# Fitting a helical minibinder to a SWIM zinc finger protein

A binder that lies along exposed loops has two chemical jobs: it must cover nonpolar side chains, and it must replace the hydrogen bonds that nearby polar groups give up when water leaves. This was the problem posed by a SWIM zinc finger family protein from an unclassified Endozoicomonas. Every structure described here was computed, and every gain or loss in binding is likewise an estimate rather than a measurement.

Target sequence, possibly a single domain: MHSLNPDLIDLFRAKTAQRGVDYFRRNKVISLELDDETGILSGQVKGSEGRVYLVDIELNPYPDDPAEDAVSGTCTCPIQFNCKHVCALMLRAEKHFGRGSN

Starting 93-residue minibinder: GLKKILKKGKKNLKEMKKMFKIAQKLYEIGKGGKKGKKLKKILKQIEKSLKDYEKALKNPENYSEDLFEQIVNSNFELFKWQVKKLIYVFKHQ

Predicted complex (target, then binder):
């Protein structure tokens, strides 16, 4: 099963999500790690011109405030926050962890 | 255009400087508490984000117009998120 979760895509602005899906499908996400103790999802995403960006996503950063933005990812790229690289990593993580099925 | 994006960025920077002053005061109040080291770490991240934002606004020619607009918007959102995080840690200390 290779469907993309539309709820994850809708967390991002339309153009960001489009570029993030493109990066995910082109296998630009080259590493993925979940730190169970901190709840931080980390990974490396290939950019243009041979650059590699480091992405960190905090899962459930504000458990006491459900009205907060559910996407809180940082990146070493110039956008730094909730960029296409964050989107791509999140999609890769959902595929890897989300159901355990292929 | 570029002039409109720069005007927005300068307005955001003024707000960020005000929020940074508040974050500094909260750190000074809470630094002796259980999560004082975490507060200091977040404050340093806030300060770096402010300096990076200011530098970007002074050098808009380093970016395409589309990229610069994304930076002006997303880096402001990052800063606000970091301030919220500091306030959250302060309140739950």
């Amino acid at each position: 099963m290779h469907s993309l979760n539309p709820d994850l895509i809708d967390l991002f602005r339309a153009k960001t999500a489009q570029r993030g899906v493109d990066y995910f499908r082109r296998n630009k996400v080259i590493s993925l790690e979940l730190d169970d103790e901190t709840g931080i999802l980390s990974g490396q995403v290939k950019g243009s011109e041979g650059r590699v960006y480091l992405v960190d996503i905090e899962l459930n950063p504000y458990p006491d405030d459900p009205a907060e933005d559910a996407v809180s990812g940082t990146c070493t790229c110039p956008i730094q926050f909730n960029c296409k690289h964050v989107c791509a990593l999140m999609l890769r993580a959902e595929k890897h962890f989300g159901r355990g099925s292929n | 255009g570029l002039k409109k994006i720069l005007k927005k960025g300068k307005k955001n920077l003024k707000e960020m400087k005000k929020m940074f002053k508040i974050a500094q005061k909260l750190y000074e109040i809470g630094k002796g508490g259980k999560k004082g080291k975490k507060l200091k770490k977040i404050l340093k991240q806030i300060e770096k984000s402010l300096k990076d934002y200011e530098k970007a606004l002074k050098n808009p020619e380093n970016y395409s117009e589309d990229l610069f607009e994304q930076i002006v918007n997303s880096n402001f959102e990052l800063f606000k998120w970091q301030v919220k995080k500091l306030i959250y840690v302060f309140k739950h200390q």

The binder met the target with its third helix. Binder L67, Q70 and I71 covered target P78 and I79, while binder W81 lay against target E58, S72 and F81. All swaps were in the binder, and each mutant was built from and compared with the current lead, initially the starting design.

## Mutant 1: L to M at position 67, S to Y at 74, E to W at 77

On this prediction, these swaps would make binding much weaker. Binder L67 had touched target I79, S74 had hydrogen-bonded to its backbone, and E77 had rested against target F81. The mutant could not be placed reliably. Two new aromatic rings may have crowded the loop, and the lead was unchanged.

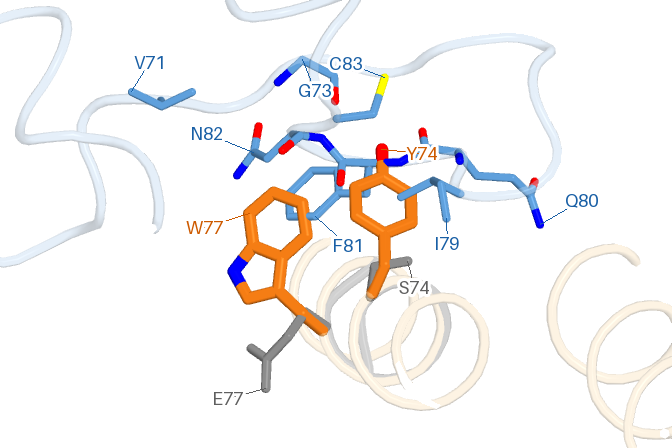
Swaps S to Y at 74 and E to W at 77, overlaid on the earlier pose near target I79 and F81, with old side chains gray, new ones orange and target residues blue. These views use one predicted model apiece and draw its polar contacts as dashes; the text goes by what most predictions agree on, which may be fewer bonds.

## Mutant 2: N to Y at position 12, N to R at 75

Of the lead and this mutant, the better predicted binder was the mutant, which became the current lead. Binder N75 had hydrogen-bonded to target Q80 and the I79 backbone. R75 instead bonded to the P78 backbone and lay along Q80, a role suited to a long side chain tipped with hydrogen-bond donors.

Binder D66 gained a salt bridge to target R19, and H92 a hydrogen bond to target D64, while binder S74 lost its backbone bond and L78 left target Q80. Position 12 made no lasting contact, so arginine was the likelier cause, though it was not tested alone.

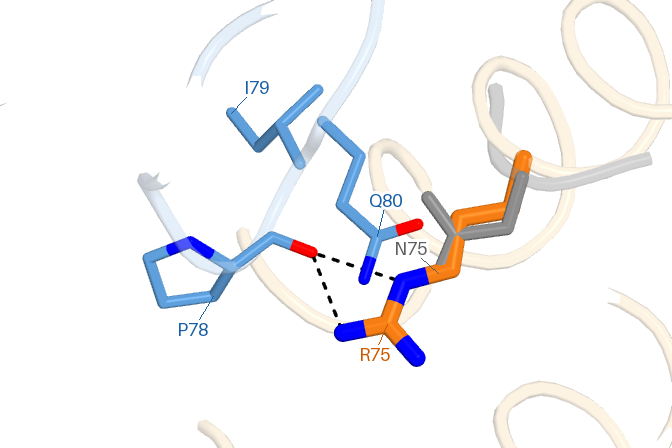
The N to R swap at 75, beside target P78, I79 and Q80.

## Mutant 3: N to M at position 73, R to A at 75, H to F at 92

This set was a large predicted loss for binding. Binder A75 gave up arginine's hold on target P78 and Q80, and F92 touched target D64 without histidine's hydrogen bond. Position 73 still only grazed target R13. Binder S74 regained its bond to the target I79 backbone, apparently too little compensation.

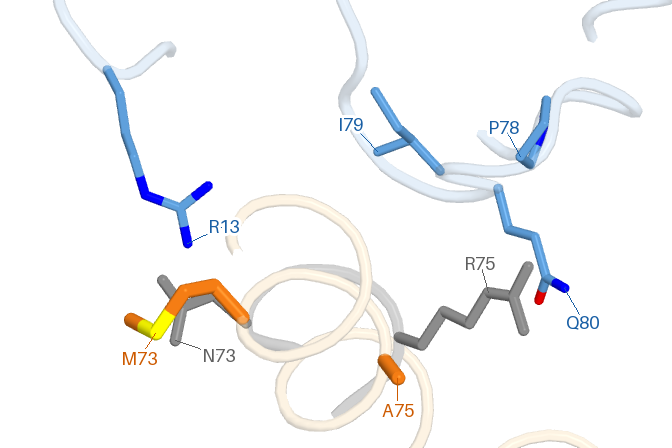
Swaps R to A at 75 and N to M at 73, with target R13, P78 and Q80.

## Mutant 4: I to E at position 71, R to Y at 75

This mutant was predicted to bind far less strongly, and its placement was uncertain. Both original binder residues had engaged target P78, I71 through nonpolar contact and R75 through the backbone. A carboxylate would plausibly be a poor partner for a proline ring.

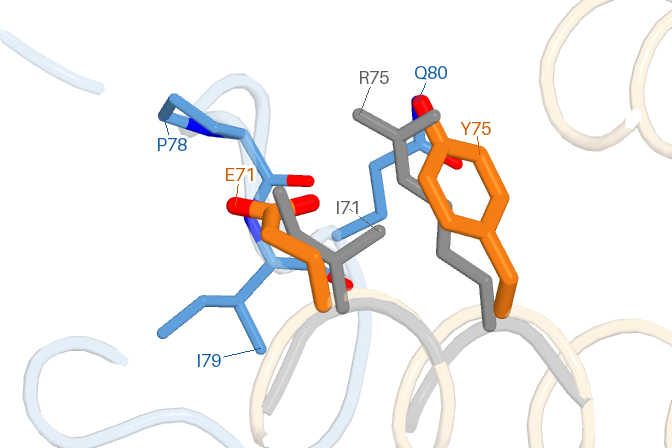
Swaps R to Y at 75 and I to E at 71, overlaid on the earlier pose near target P78 to Q80.

## Mutant 5: D to R at position 52, D to E at 66, L to Q at 78

The model suggested that these swaps would weaken binding greatly, and it gave no dependable pose. Binder D52, in the second helix, had only brushed target Q80, whereas D66 had paired with target R19 and L78 had covered target F81. Putting a polar amide against that ring may have been costly.

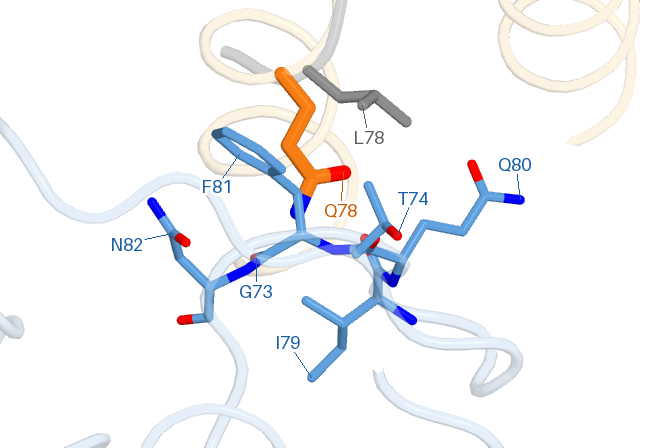
The L to Q swap at 78, overlaid on the earlier pose near target Q80 and F81.

## Mutant 6: R to F at position 75, W to Y at 81

Between lead and mutant, the predicted advantage lay heavily with the lead. Binder F75 still touched target Q80 but could not donate a hydrogen bond to P78, and binder I71 also left that proline. Binder Y81 bonded to target E58 and stayed against S72 and F81, but lost tryptophan's bonds to Y62 and S72. The smaller ring seemed to serve this broad patch less well.

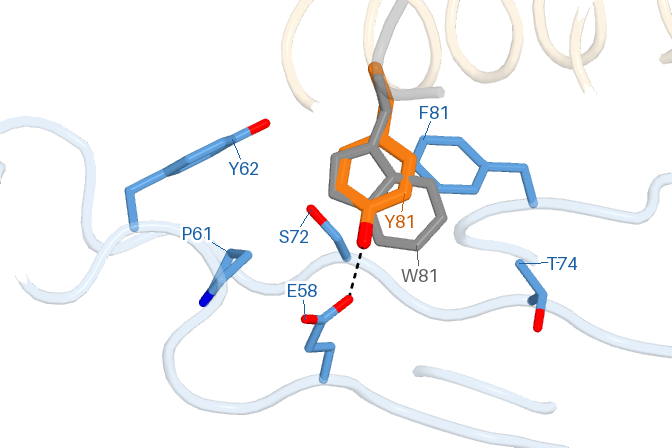
The W to Y swap at 81, among target E58, Y62, S72 and F81.

## Mutant 7: D to Y at position 52, R to L at 75, Y to A at 88

These swaps were a severe computed loss, leaving no trustworthy pose. Binder Y88 had lain against target Y62 and P63 and hydrogen-bonded to D64. Alanine lacks both ring and hydroxyl, and leucine lacks the donors of binder R75, so two separate footholds may have gone together.

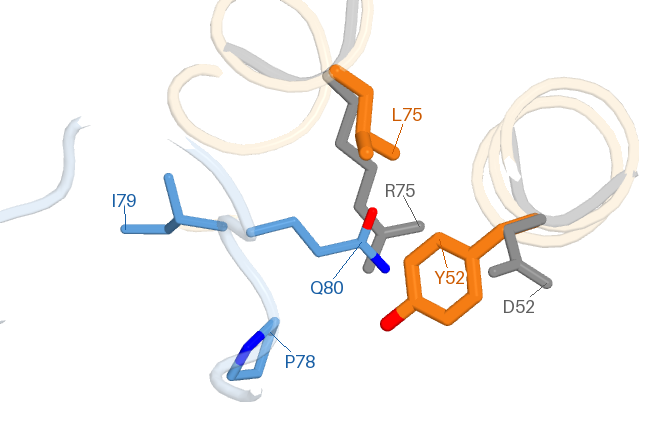
Swaps R to L at 75 and D to Y at 52, overlaid on the earlier pose near target P78 to Q80.

## Mutant 8: R to A at position 75, L to V at 78, Y to R at 88

This mutant was expected to bind much less strongly and could not be positioned with confidence. Shorter binder side chains at 75 and 78 would likely reach less of target P78, Q80 and F81. Any attraction between binder R88 and target D64 did not rescue the set.

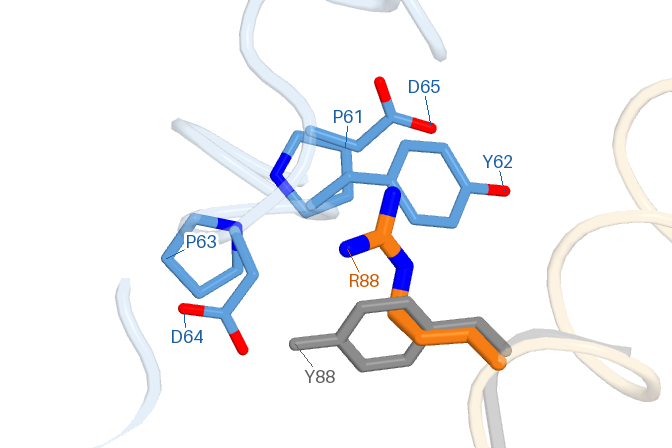
The Y to R swap at 88, overlaid on the earlier pose near target Y62, P63 and D64.

## Mutant 9: N to D at position 73, S to N at 74, K to R at 84

On this prediction, the swaps would make binding stronger, and all were carried into the new lead. Binder S74 had only skimmed target I79 and F81. N74 lay against I79 and hydrogen-bonded to target R13 and the backbone of F81 and N82. An amide both donates and accepts hydrogen bonds, which suits such mixed partners.

Binder D73 remained marginal to target R13, while R84 kept lysine's contact with target Y62 but lost its salt bridge to E68. The contacts pointed to N74, although it was not isolated.

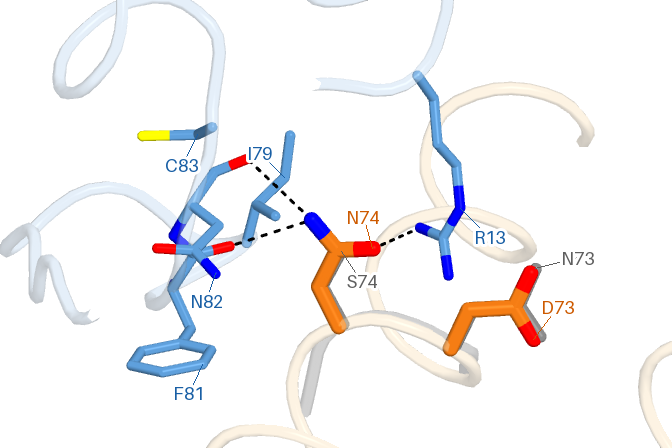
Swaps S to N at 74 and N to D at 73, near target R13, I79, F81 and N82.

## Mutant 10: Q to L at position 70, K to L at 85, H to K at 92

Of the two designs, the current lead was the better predicted binder. Binder L70 kept the contact with target I79, but L85 lost the salt bridge to target E58 and most contact with Y62. New salt bridges joined binder K92 to target D64 and binder D73 to target R13. These apparently did not offset the losses, which included binder D66 parting from target R19 and binder N74 from target R13.

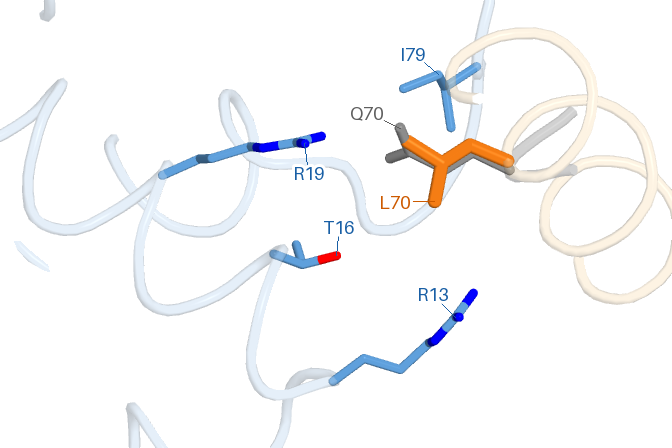
The Q to L swap at 70, with target R13, T16, R19 and I79.

## Mutant 11: D to N at position 73, R to L at 75, W to F at 81

This combination was a predicted loss for binding. Binder L75 touched target Q80 without bonding to P78. The new binder phenylalanine gained contact with target P61 and Y62, but lost E58 and the hydrogen bond to S72. Position 73 stayed peripheral. Added nonpolar contact seemed an inadequate substitute for the side-chain hydrogen bonds.

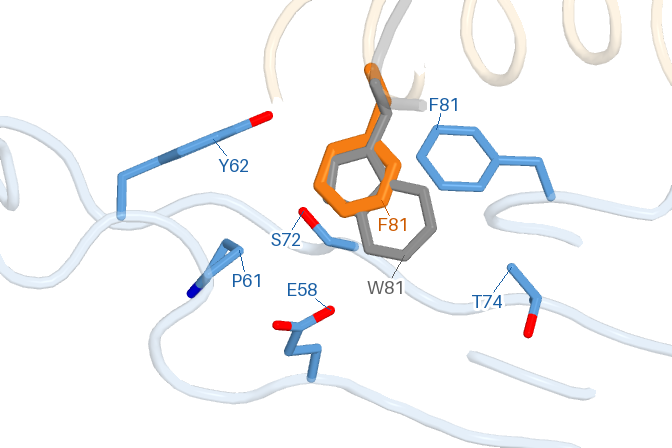
The W to F swap at 81, among target P61, Y62, S72 and F81.

## Mutant 12: D to M at position 66, I to L at 71

This mutant was predicted to bind less strongly. Uncharged binder M66 could not keep the salt bridge to target R19, and L71 only brushed target P78 and I79. Leucine is as nonpolar as isoleucine, so the looser contact suggested that branching mattered.

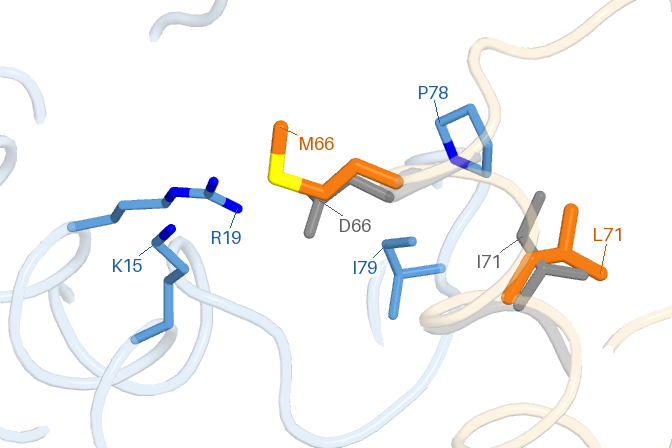
Swaps I to L at 71 and D to M at 66, with target R19, P78 and I79.

## Mutant 13: L to A at position 67, R to N at 75, L to F at 78

By the computed estimate, these swaps would make binding far weaker, and no pose was convincing. Binder A67 offered less surface for target I79, N75 undid the earlier arginine swap, and F78 brought extra bulk toward target F81. Their effects could not be separated.

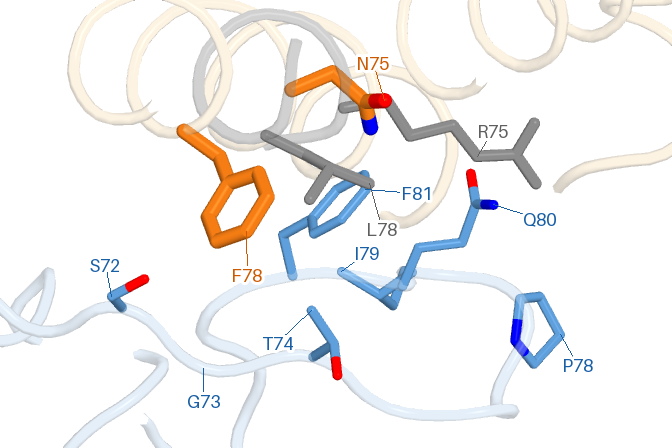
Swaps L to F at 78 and R to N at 75, near target P78, Q80 and F81.

## Mutant 14: D to S at position 66, I to E at 71

The better predicted binder, by a wide margin, was the lead, and the mutant's position was unresolved. Binder S66 had no charge to offer target R19, and E71 again replaced the nonpolar partner of target P78 with an acid.

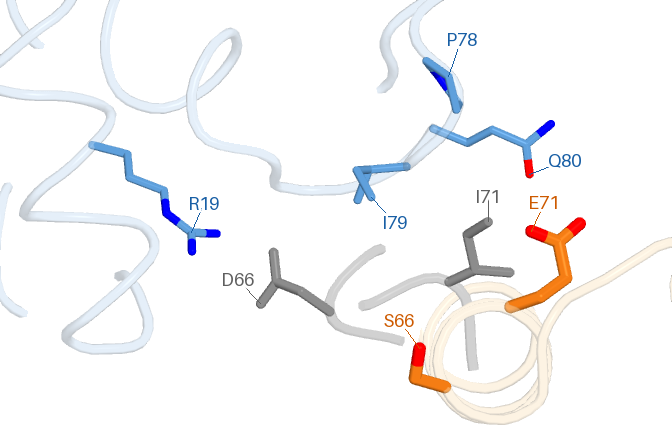
Swaps I to E at 71 and D to S at 66, with target R19 and P78.

## Mutant 15: I to N at position 71, E to R at 77, K to R at 85

These swaps were a major predicted loss, with no reliable placement. Binder R85 preserved the charge that had paired with target E58, but R77 reversed the charge beside target F81, and N71 was small and polar. Every replacement of binder I71 had occurred in a poorer mutant, though always alongside other swaps.

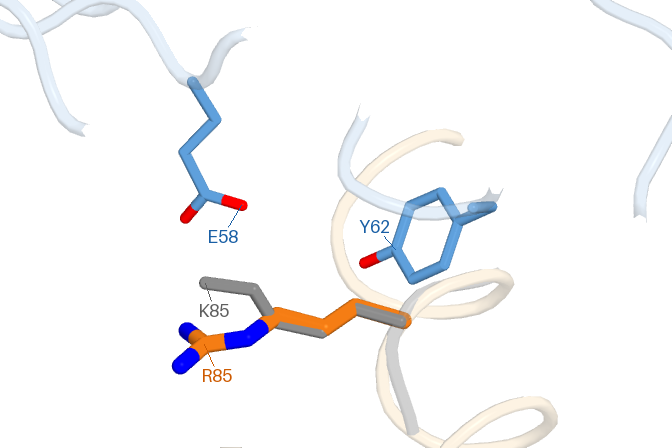
The K to R swap at 85, overlaid on the earlier pose near target E58 and Y62.

## Mutant 16: D to S at position 52, N to D at 74

This mutant was expected to bind less strongly than the lead. Binder position 52 still only grazed target Q80. Binder D74 formed a salt bridge with target R13 and stayed against I79, but lost the bonds to the F81 and N82 backbone. Aspartate lacks the amide's donor group, which was likely worth more here than a charge pair.

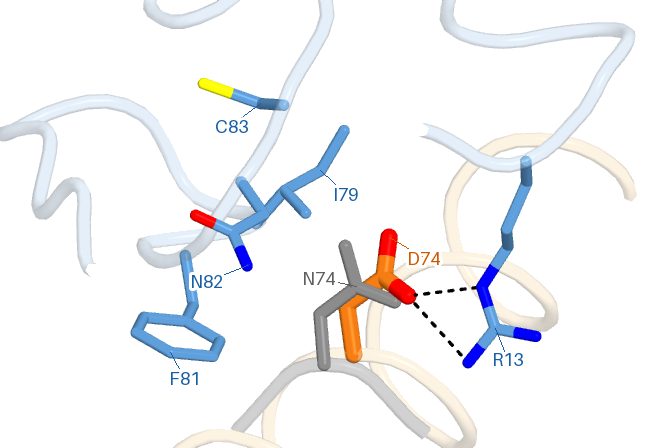
The N to D swap at 74, near target R13, I79, F81 and N82.

## What the target wanted from a binder

Mutant 9 was the best design, predicted to bind far better than the start and with a confidently modelled interface. It carried Y12, D73, N74, R75 and R84.

Final sequence: GLKKILKKGKKYLKEMKKMFKIAQKLYEIGKGGKKGKKLKKILKQIEKSLKDYEKALKNPENYSEDLFEQIVDNRFELFKWQVRKLIYVFKHQ

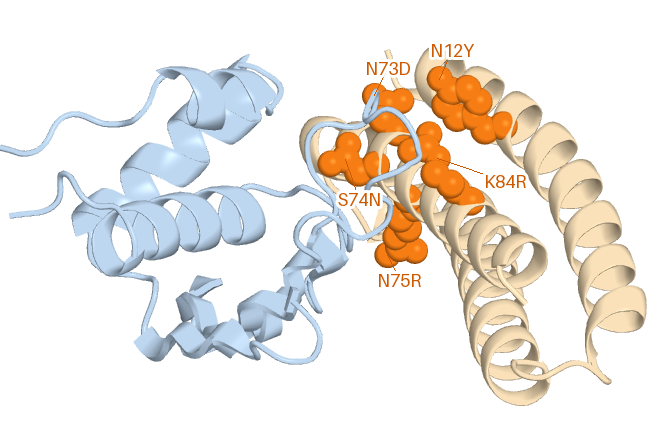
The final complex, with the target pale blue, the binder pale orange and the changed side chains as orange spheres.

The predictions favored a third helix that gripped the target's P78 to N82 loop with both polar and nonpolar groups. The binder's backbone-bonding side chains were an amide at 74 and arginine at 75, while L67, I71 and L78 covered target I79, P78 and F81. Farther along, they favored binder tryptophan at 81 beside target S72 and tyrosine at 88 against target Y62. An acid at binder 66 matched target R19, and lysine at 85 matched target E58.

The predictions disfavored polar residues at binder 71, smaller rings at 81, replacing R75, and trading the backbone bonds at 74 for a salt bridge. Because the swaps always came in groups, each of these preferences remained an inference.